# Designing a minibinder against a DUF3368 domain

A tyrosine projects from a helix on the binding face of the target, a DUF3368 domain-containing protein from Cyanophyceae. Around it lie leucine-rich helical surfaces, and nearby runs the open edge of a β-sheet.

Target sequence: MPNPQVIVNTSPLLYLHQVGYLELLQRLYSQILTPPAVIEELAIGKNKGIDVPNIQAIEWISITLVKSVSLIPAIIDLGQGEAEVLALGLENPGSLLIFDDQLARRIADL

Starting minibinder, 78 residues: GFRYVALDVFRAENGRFEPVERLIVVENDDGNAFFIEEDIRTGDYVVKRIPGFVFKDDVSDENYDAVVAFARRQGLIR

Predicted starting complex, target first:
Amino acid sequence: MPNPQVIVNTSPLLYLHQVGYLELLQRLYSQILTPPAVIEELAIGKNKGIDVPNIQAIEWISITLVKSVSLIPAIIDLGQGEAEVLALGLENPGSLLIFDDQLARRIADL
Amino acid sequence: GFRYVALDVFRAENGRFEPVERLIVVENDDGNAFFIEEDIRTGDYVVKRIPGFVFKDDVSDENYDAVVAFARRQGLIR
């Protein structure tokens, strides 16, 4: 059975990096996808002095563009990273989407 | 005290997003890390050492029980 695409938002990458266990995602899933908005959000954090991962240097993380921008939700309460992860999910049926436990509850209510 | 990261996993299917799993990393006071996978539908969970990390020989069943007890107190698992 093929492995599903796994698409990861900003905060899972950030929080796992900060506790030193980011490589868990590689061991669980081998490769993951993340949209460019996640890179932008991490860059904003880095400019504020936050310890952020350099995901562009990580070979098992693929930066993946949303192909149909009309799929990106126009919901003000979502961050751009969350919106693009959801859009990639719609483009990739069967995929797994990973969020932190606080923001993901709001997505379930959409 | 213990540190943790809790993540929610959704499956994208039929234009919907269904919660399927919770992933929890817990690091105890000794710096030993554990991974909890919870199936959201059933509430069943497993506790594993994080793959590829070698811990001291004294990582015992007591350490696993303490991690589970911590996760329950935090409301991370049932």

All structures and outcomes here come from computation, and none has been checked by experiment.

The binder's first strand pairs with the target's edge strand, making backbone hydrogen bonds from A6, D8, F10 and A12 to the stretch between target G94 and D101. Farther along the binder, V25, E27, A33, I50 and F53 surround the tyrosine, target Y21. Each round makes substitutions in the best design so far and is compared with it.

## The two ends of the paired strand

Round 1 combines V5F, L7V and G52M, and the modelled interaction gets weaker. In the first strand, binder V5 rests against target Y15, L16 and V19, while L7 reaches target P12, L16 and I98. Phenylalanine at 5 exchanges V19 for P12, and the shorter valine at 7 loses L16. Loop position 52 only grazes target R27 with either side chain. A poorer fit to the hydrophobic patch is plausible, although no single substitution can be blamed. The starting design stays.

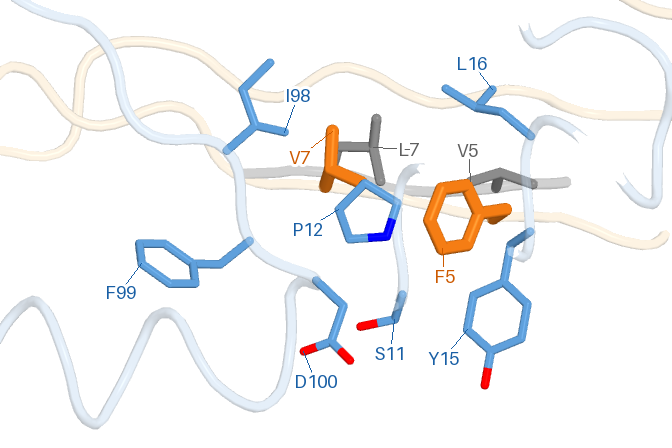
Binder substitutions L7V and V5F beside target P12, Y15, L16 and I98, with old side chains in gray, new ones in orange and target residues in blue. Only one of the repeated predictions is pictured each time, with dashes for its possible hydrogen bonds; only those that persist from model to model count as bonds in the text.

Round 2 brings A12Q, P19L and V54E, and the modelled interaction gets stronger. Glutamine at the end of the first strand keeps alanine's backbone pairing with target G94 and S95. It also reaches target L90 and hydrogen bonds to the backbone of G89 and L90, as an amide can at the end of a helix. Positions 19 and 54 have no lasting target contact before or after, but binder F53 gains target E23 and F55 gains target L24. The credit cannot be divided, and all three substitutions are carried forward.

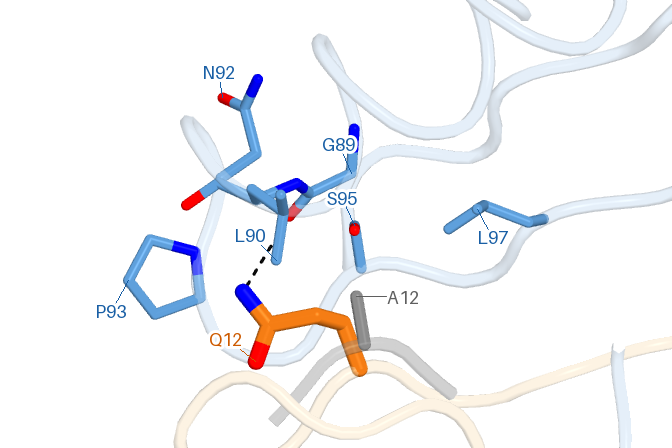
Binder A12Q near target G89, L90, S95 and L97.

## Around target Y21 and D101

In round 3, I50V weakens the modelled interaction. Isoleucine in the binder's fourth strand lies against target Y21, whereas valine, one carbon shorter, makes no steady contact. Binder F53 picks up target L24, but this apparently does not replace the hydrophobic cover on the tyrosine ring. I50 is kept.

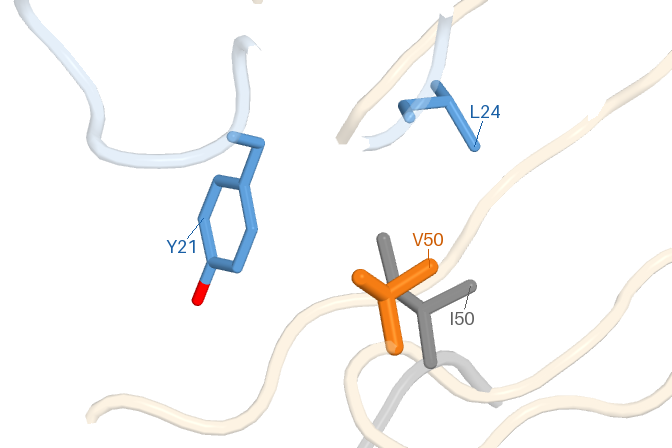
Binder I50V beside target Y21 and L24.

Round 4 tries A6N, and the modelled interaction becomes much weaker. Alanine in the paired strand touches target D101 and shares a backbone hydrogen bond with it. Asparagine preserves both and adds another hydrogen bond to D101, so the contacts do not explain the loss. The larger polar group may be costly to accommodate here, or may destabilize the strand. Alanine stays.

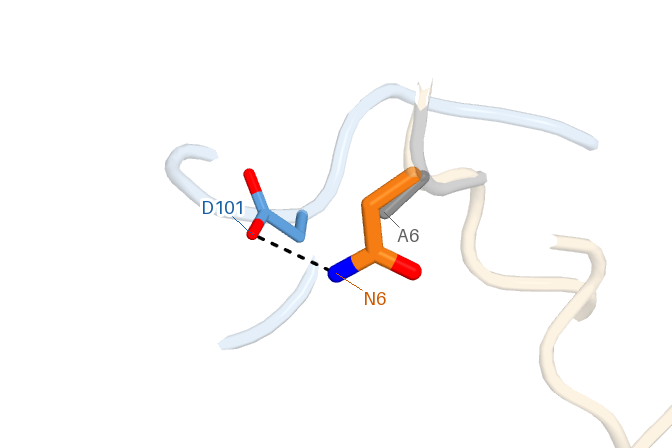
Binder A6N next to target D101.

With E27P in round 5, the modelled interaction is weaker. Glutamate in the binder's second strand hydrogen bonds to target Y21, while proline touches target V19 instead. The backbones of binder G31, N32 and A33 now bond to Y21, and binder R3 loses its packing against V19. Losing the glutamate's bond may matter, as may a rearrangement forced by proline, which fits poorly in most strands. E27 remains.

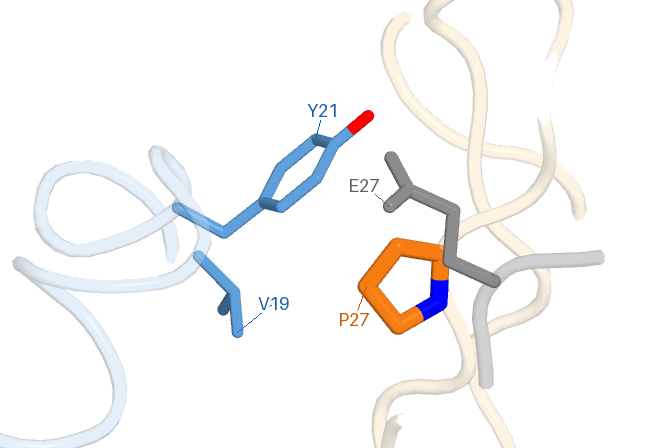
Binder E27P with target V19 and Y21.

## The periphery

Round 6 reverses a charge with R16E, which weakens the modelled interaction. Neither side chain at this second-strand position contacts the target steadily, so direct contacts offer no explanation. Longer-range repulsion from target D109 is one possibility. The arginine is retained.

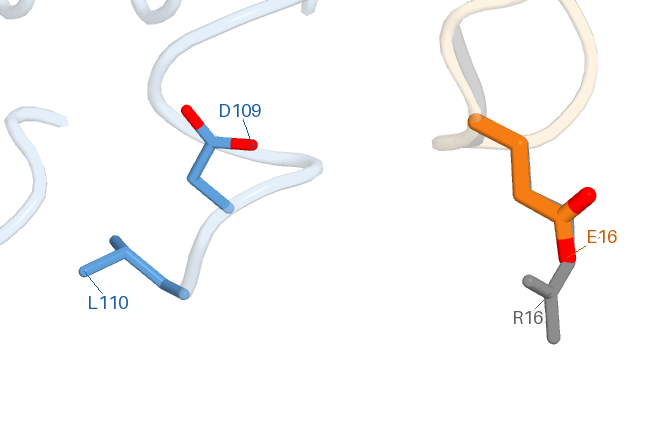
Binder R16E with target D109 and L110.

Round 7 makes P51V, and the modelled interaction grows stronger. By now P51, in the fourth strand, has no steady target contact, and valine has none either. The differences appear elsewhere: binder E54 forms a salt bridge with target R27, while binder F35 loses target L24. Valine suits a strand better than proline does, and may let the following segment bring E54 to the arginine. P51V joins the best design so far.

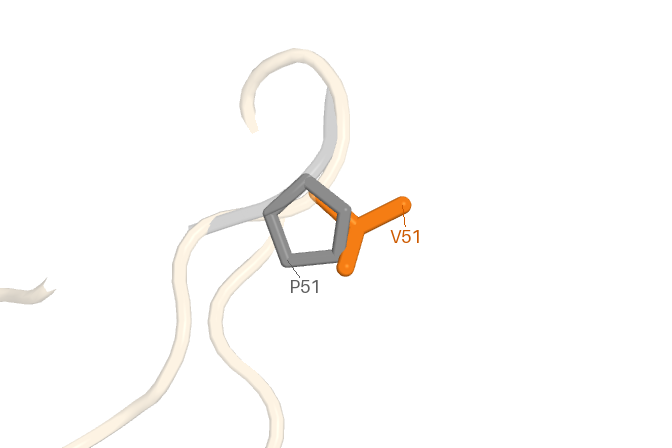
Binder P51V, with no target residue close enough to be drawn.

## Along the first strand

Round 8 combines V5L, A6S and E21L, leaving the modelled interaction about the same. Leucine at 5 keeps target Y15 and L16 but loses V19, as does binder R3. Serine at 6 still touches target D101, though without the backbone hydrogen bond. Binder position 21 gives up a marginal contact with target Y29. Serine's tolerance in this combination suggests that size, more than polarity alone, is the difficulty with asparagine at 6. None of the three is adopted.

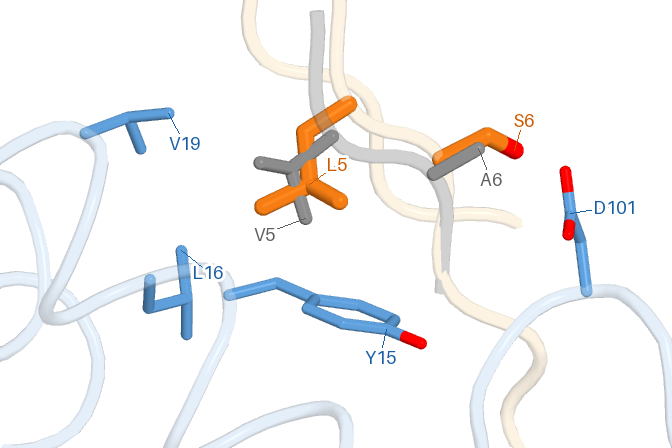
Binder V5L and A6S beside target Y15, L16, V19 and D101.

Round 9 introduces F10Y, Q12A and F53N, with no clear change in the modelled interaction. Tyrosine at 10 keeps the backbone bond to target L97 and the contact with F99, and adds L103. Alanine at 12 loses the side-chain bond to target G89 and touches L97 in place of L90, but its backbone pairing survives, and binder E13 bonds to the backbone of target G94. Asparagine at 53 keeps target E23 and loses L24. Glutamine at 12 thus seems dispensable in this setting, a reason for caution in crediting it with round 2. The best design so far stands.

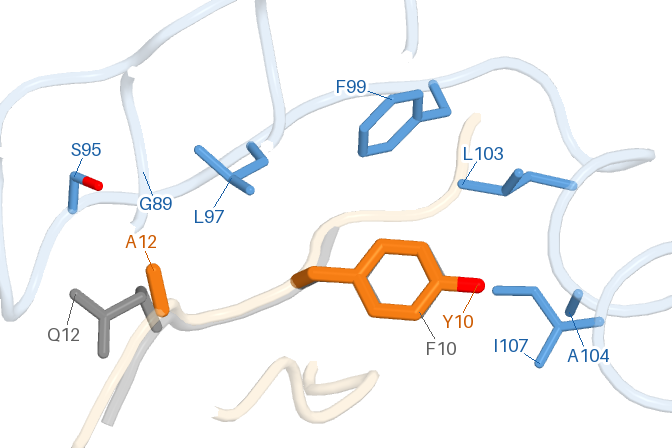
Binder Q12A and F10Y near target G89, L97, F99 and L103.

R3Q, in round 10, leaves the modelled interaction essentially unchanged. Arginine near the start of the first strand lies against target V19 and hydrogen bonds to its backbone, while glutamine only brushes it. These contacts appear to contribute little, and R3 stays.

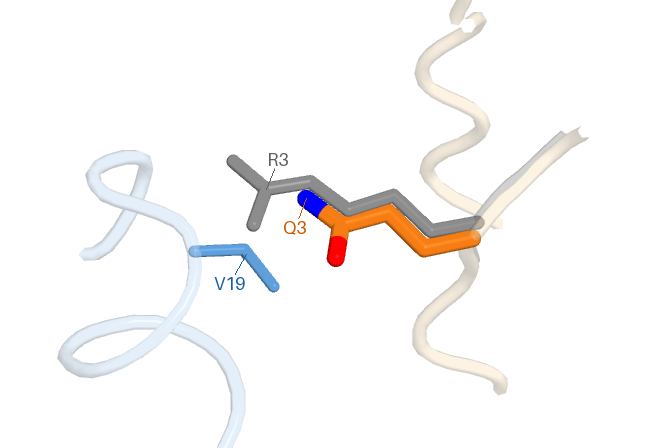
Binder R3Q beside target V19.

Round 11 tries F10Y and Q12A with F53V, and the modelled interaction holds level. Tyrosine retains target L97 and F99, this time without L103, and alanine behaves as in round 9. Valine at 53 only skims target E23, L24 and R27, so the phenylalanine's closer fit looks nonessential in this combination. Nothing is carried forward.

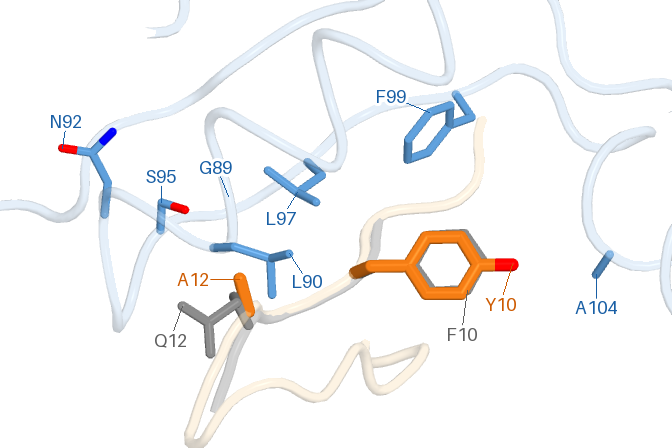
Binder Q12A and F10Y with target G89, S95, L97 and F99.

In round 12, R3I makes no appreciable difference to the modelled interaction. Isoleucine keeps the nonpolar contact with target V19 but cannot make arginine's side-chain hydrogen bond. As with glutamine, the positive charge seems unnecessary. The design keeps R3.

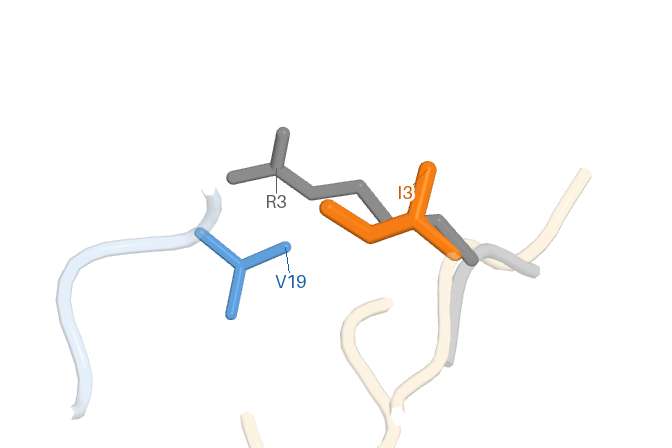
Binder R3I next to target V19.

## The helical face and the rim

Round 13 tests I50M, and the modelled interaction is comparable. Isoleucine now touches both target Y21 and L24. Methionine keeps Y21, and binder F35 takes up L24. Set beside valine in round 3, this suggests that position 50 needs a hydrophobic side chain long enough to reach the tyrosine. With no gain, I50 remains.

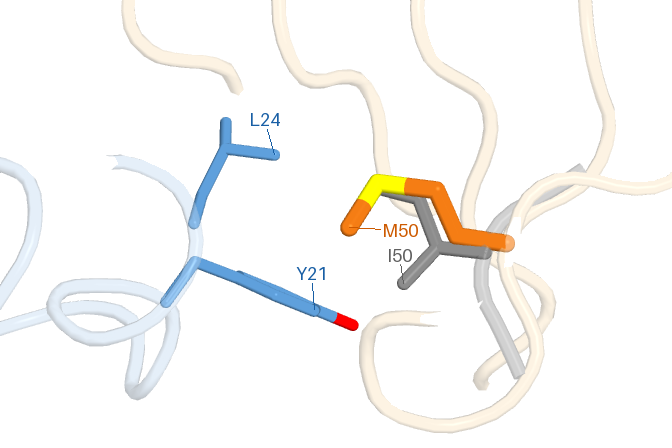
Binder I50M beside target Y21 and L24.

After E21I in round 14, the modelled interaction is much as before. The binder's second-strand glutamate only grazes target Y29, and isoleucine, like leucine earlier, finds no steady partner. Added hydrophobicity presumably has nothing to bury against here, and it is not adopted.

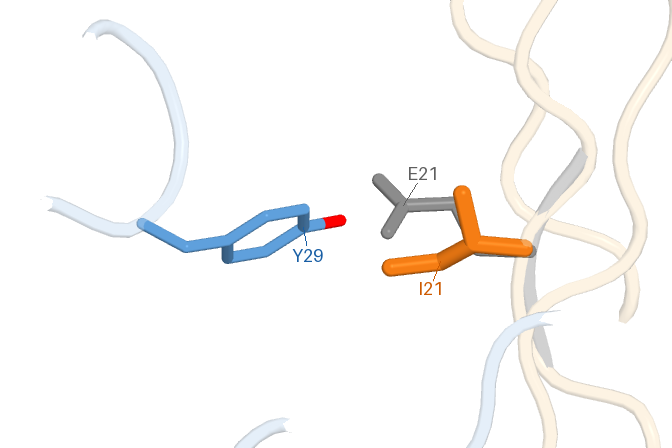
Binder E21I near target Y29.

Round 15 makes F35M, which neither strengthens nor weakens the modelled interaction noticeably. Phenylalanine in the third strand rests on target L28, whereas methionine touches L24 and L28 only lightly. Binder L23 also loses target Y29. This patch appears to tolerate looser packing, and F35 stays.

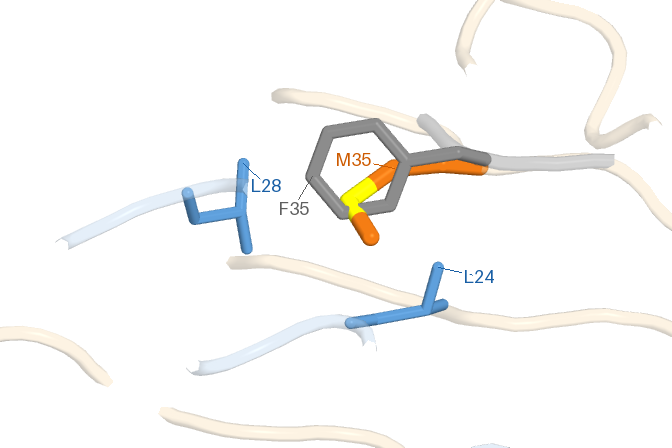
Binder F35M with target L24 and L28.

Round 16 combines R3L, L23W and F53Y, and the modelled interaction weakens. Leucine at 3 loses target V19, while tyrosine at 53 keeps target E23 and L24. In the second strand, L23 touches target Y29, but tryptophan reaches target L16, L25 and L28 and hydrogen bonds to Y29. Binder F10 also gains target I107. Because positions 3 and 53 tolerate other changes, strain from the bulky tryptophan is a reasonable suspicion, though it is never tested alone. All three are discarded.

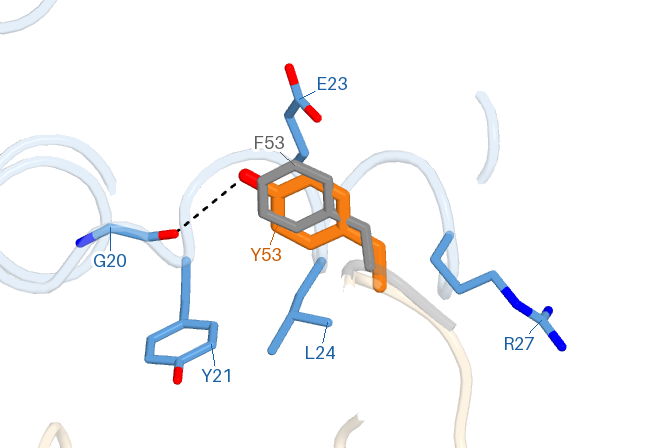
Binder F53Y near target Y21, E23, L24 and R27.

Round 17 brings Q12E, F35L and F53N, and the modelled interaction stays about level. Glutamate at 12 keeps the backbone pairing with target G94 and S95. Lacking a side-chain donor, it loses the bond to G89, but gains one to the backbone of G94. Leucine at 35 only brushes target L28, and asparagine at 53 makes faint contact with target L24 and R27. These positions again look forgiving, and the best design so far is unchanged.

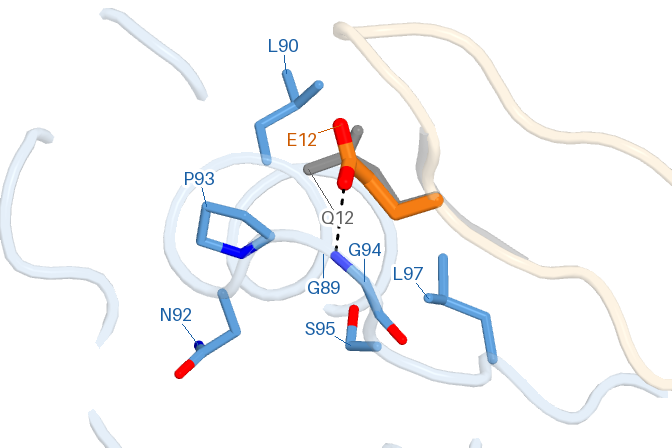
Binder Q12E among target G89, L90, G94 and S95.

## What the target asks of a binder

The best design overall comes from round 7. It carries A12Q, P19L, P51V and V54E, and its modelled interaction is stronger than that of the start, with a confidently predicted interface.

Its sequence: GFRYVALDVFRQENGRFELVERLIVVENDDGNAFFIEEDIRTGDYVVKRIVGFEFKDDVSDENYDAVVAFARRQGLIR

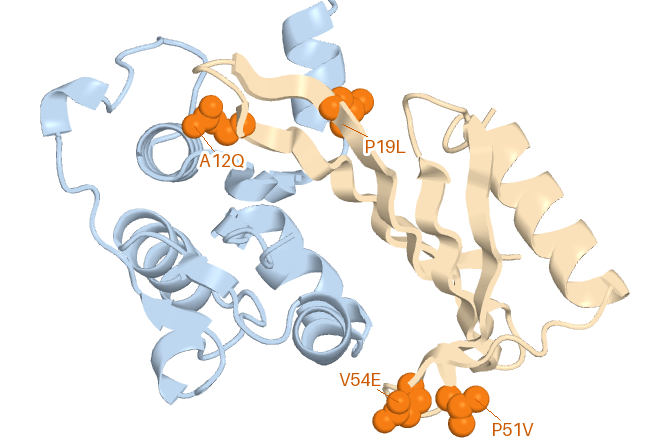
The whole final complex, with the target in pale blue, the binder in pale orange and side chains that differ from the start as orange spheres.

The predictions favor a strand that pairs with the target's sheet through binder positions 6, 8, 10 and 12, with a small side chain at 6 beside target D101. Aliphatic residues at 5, 7 and 9 cover target Y15, L16, L96 and I98, an aromatic ring at 10 meets target F99, and binder F17 lies against target L86, L90 and L97. Positions 9 and 17 are never varied, so their roles rest on contacts alone.

At target Y21, the predictions favor isoleucine or methionine at binder position 50 and a hydrogen-bonding glutamate at 27. Valine is preferred to proline at 51, probably because it helps binder E54 pair with target R27. Positions 3, 12, 21, 35 and 53 allow some variety.

The substitutions to avoid are asparagine at 6 above all, then valine at 50, proline at 27 and glutamate at 16. Added bulk at 5 or 23 and a shorter side chain at 7 are suspect, but appear only in combinations. On this surface, an extra hydrogen bond or a larger side chain does not by itself make the predicted binding stronger.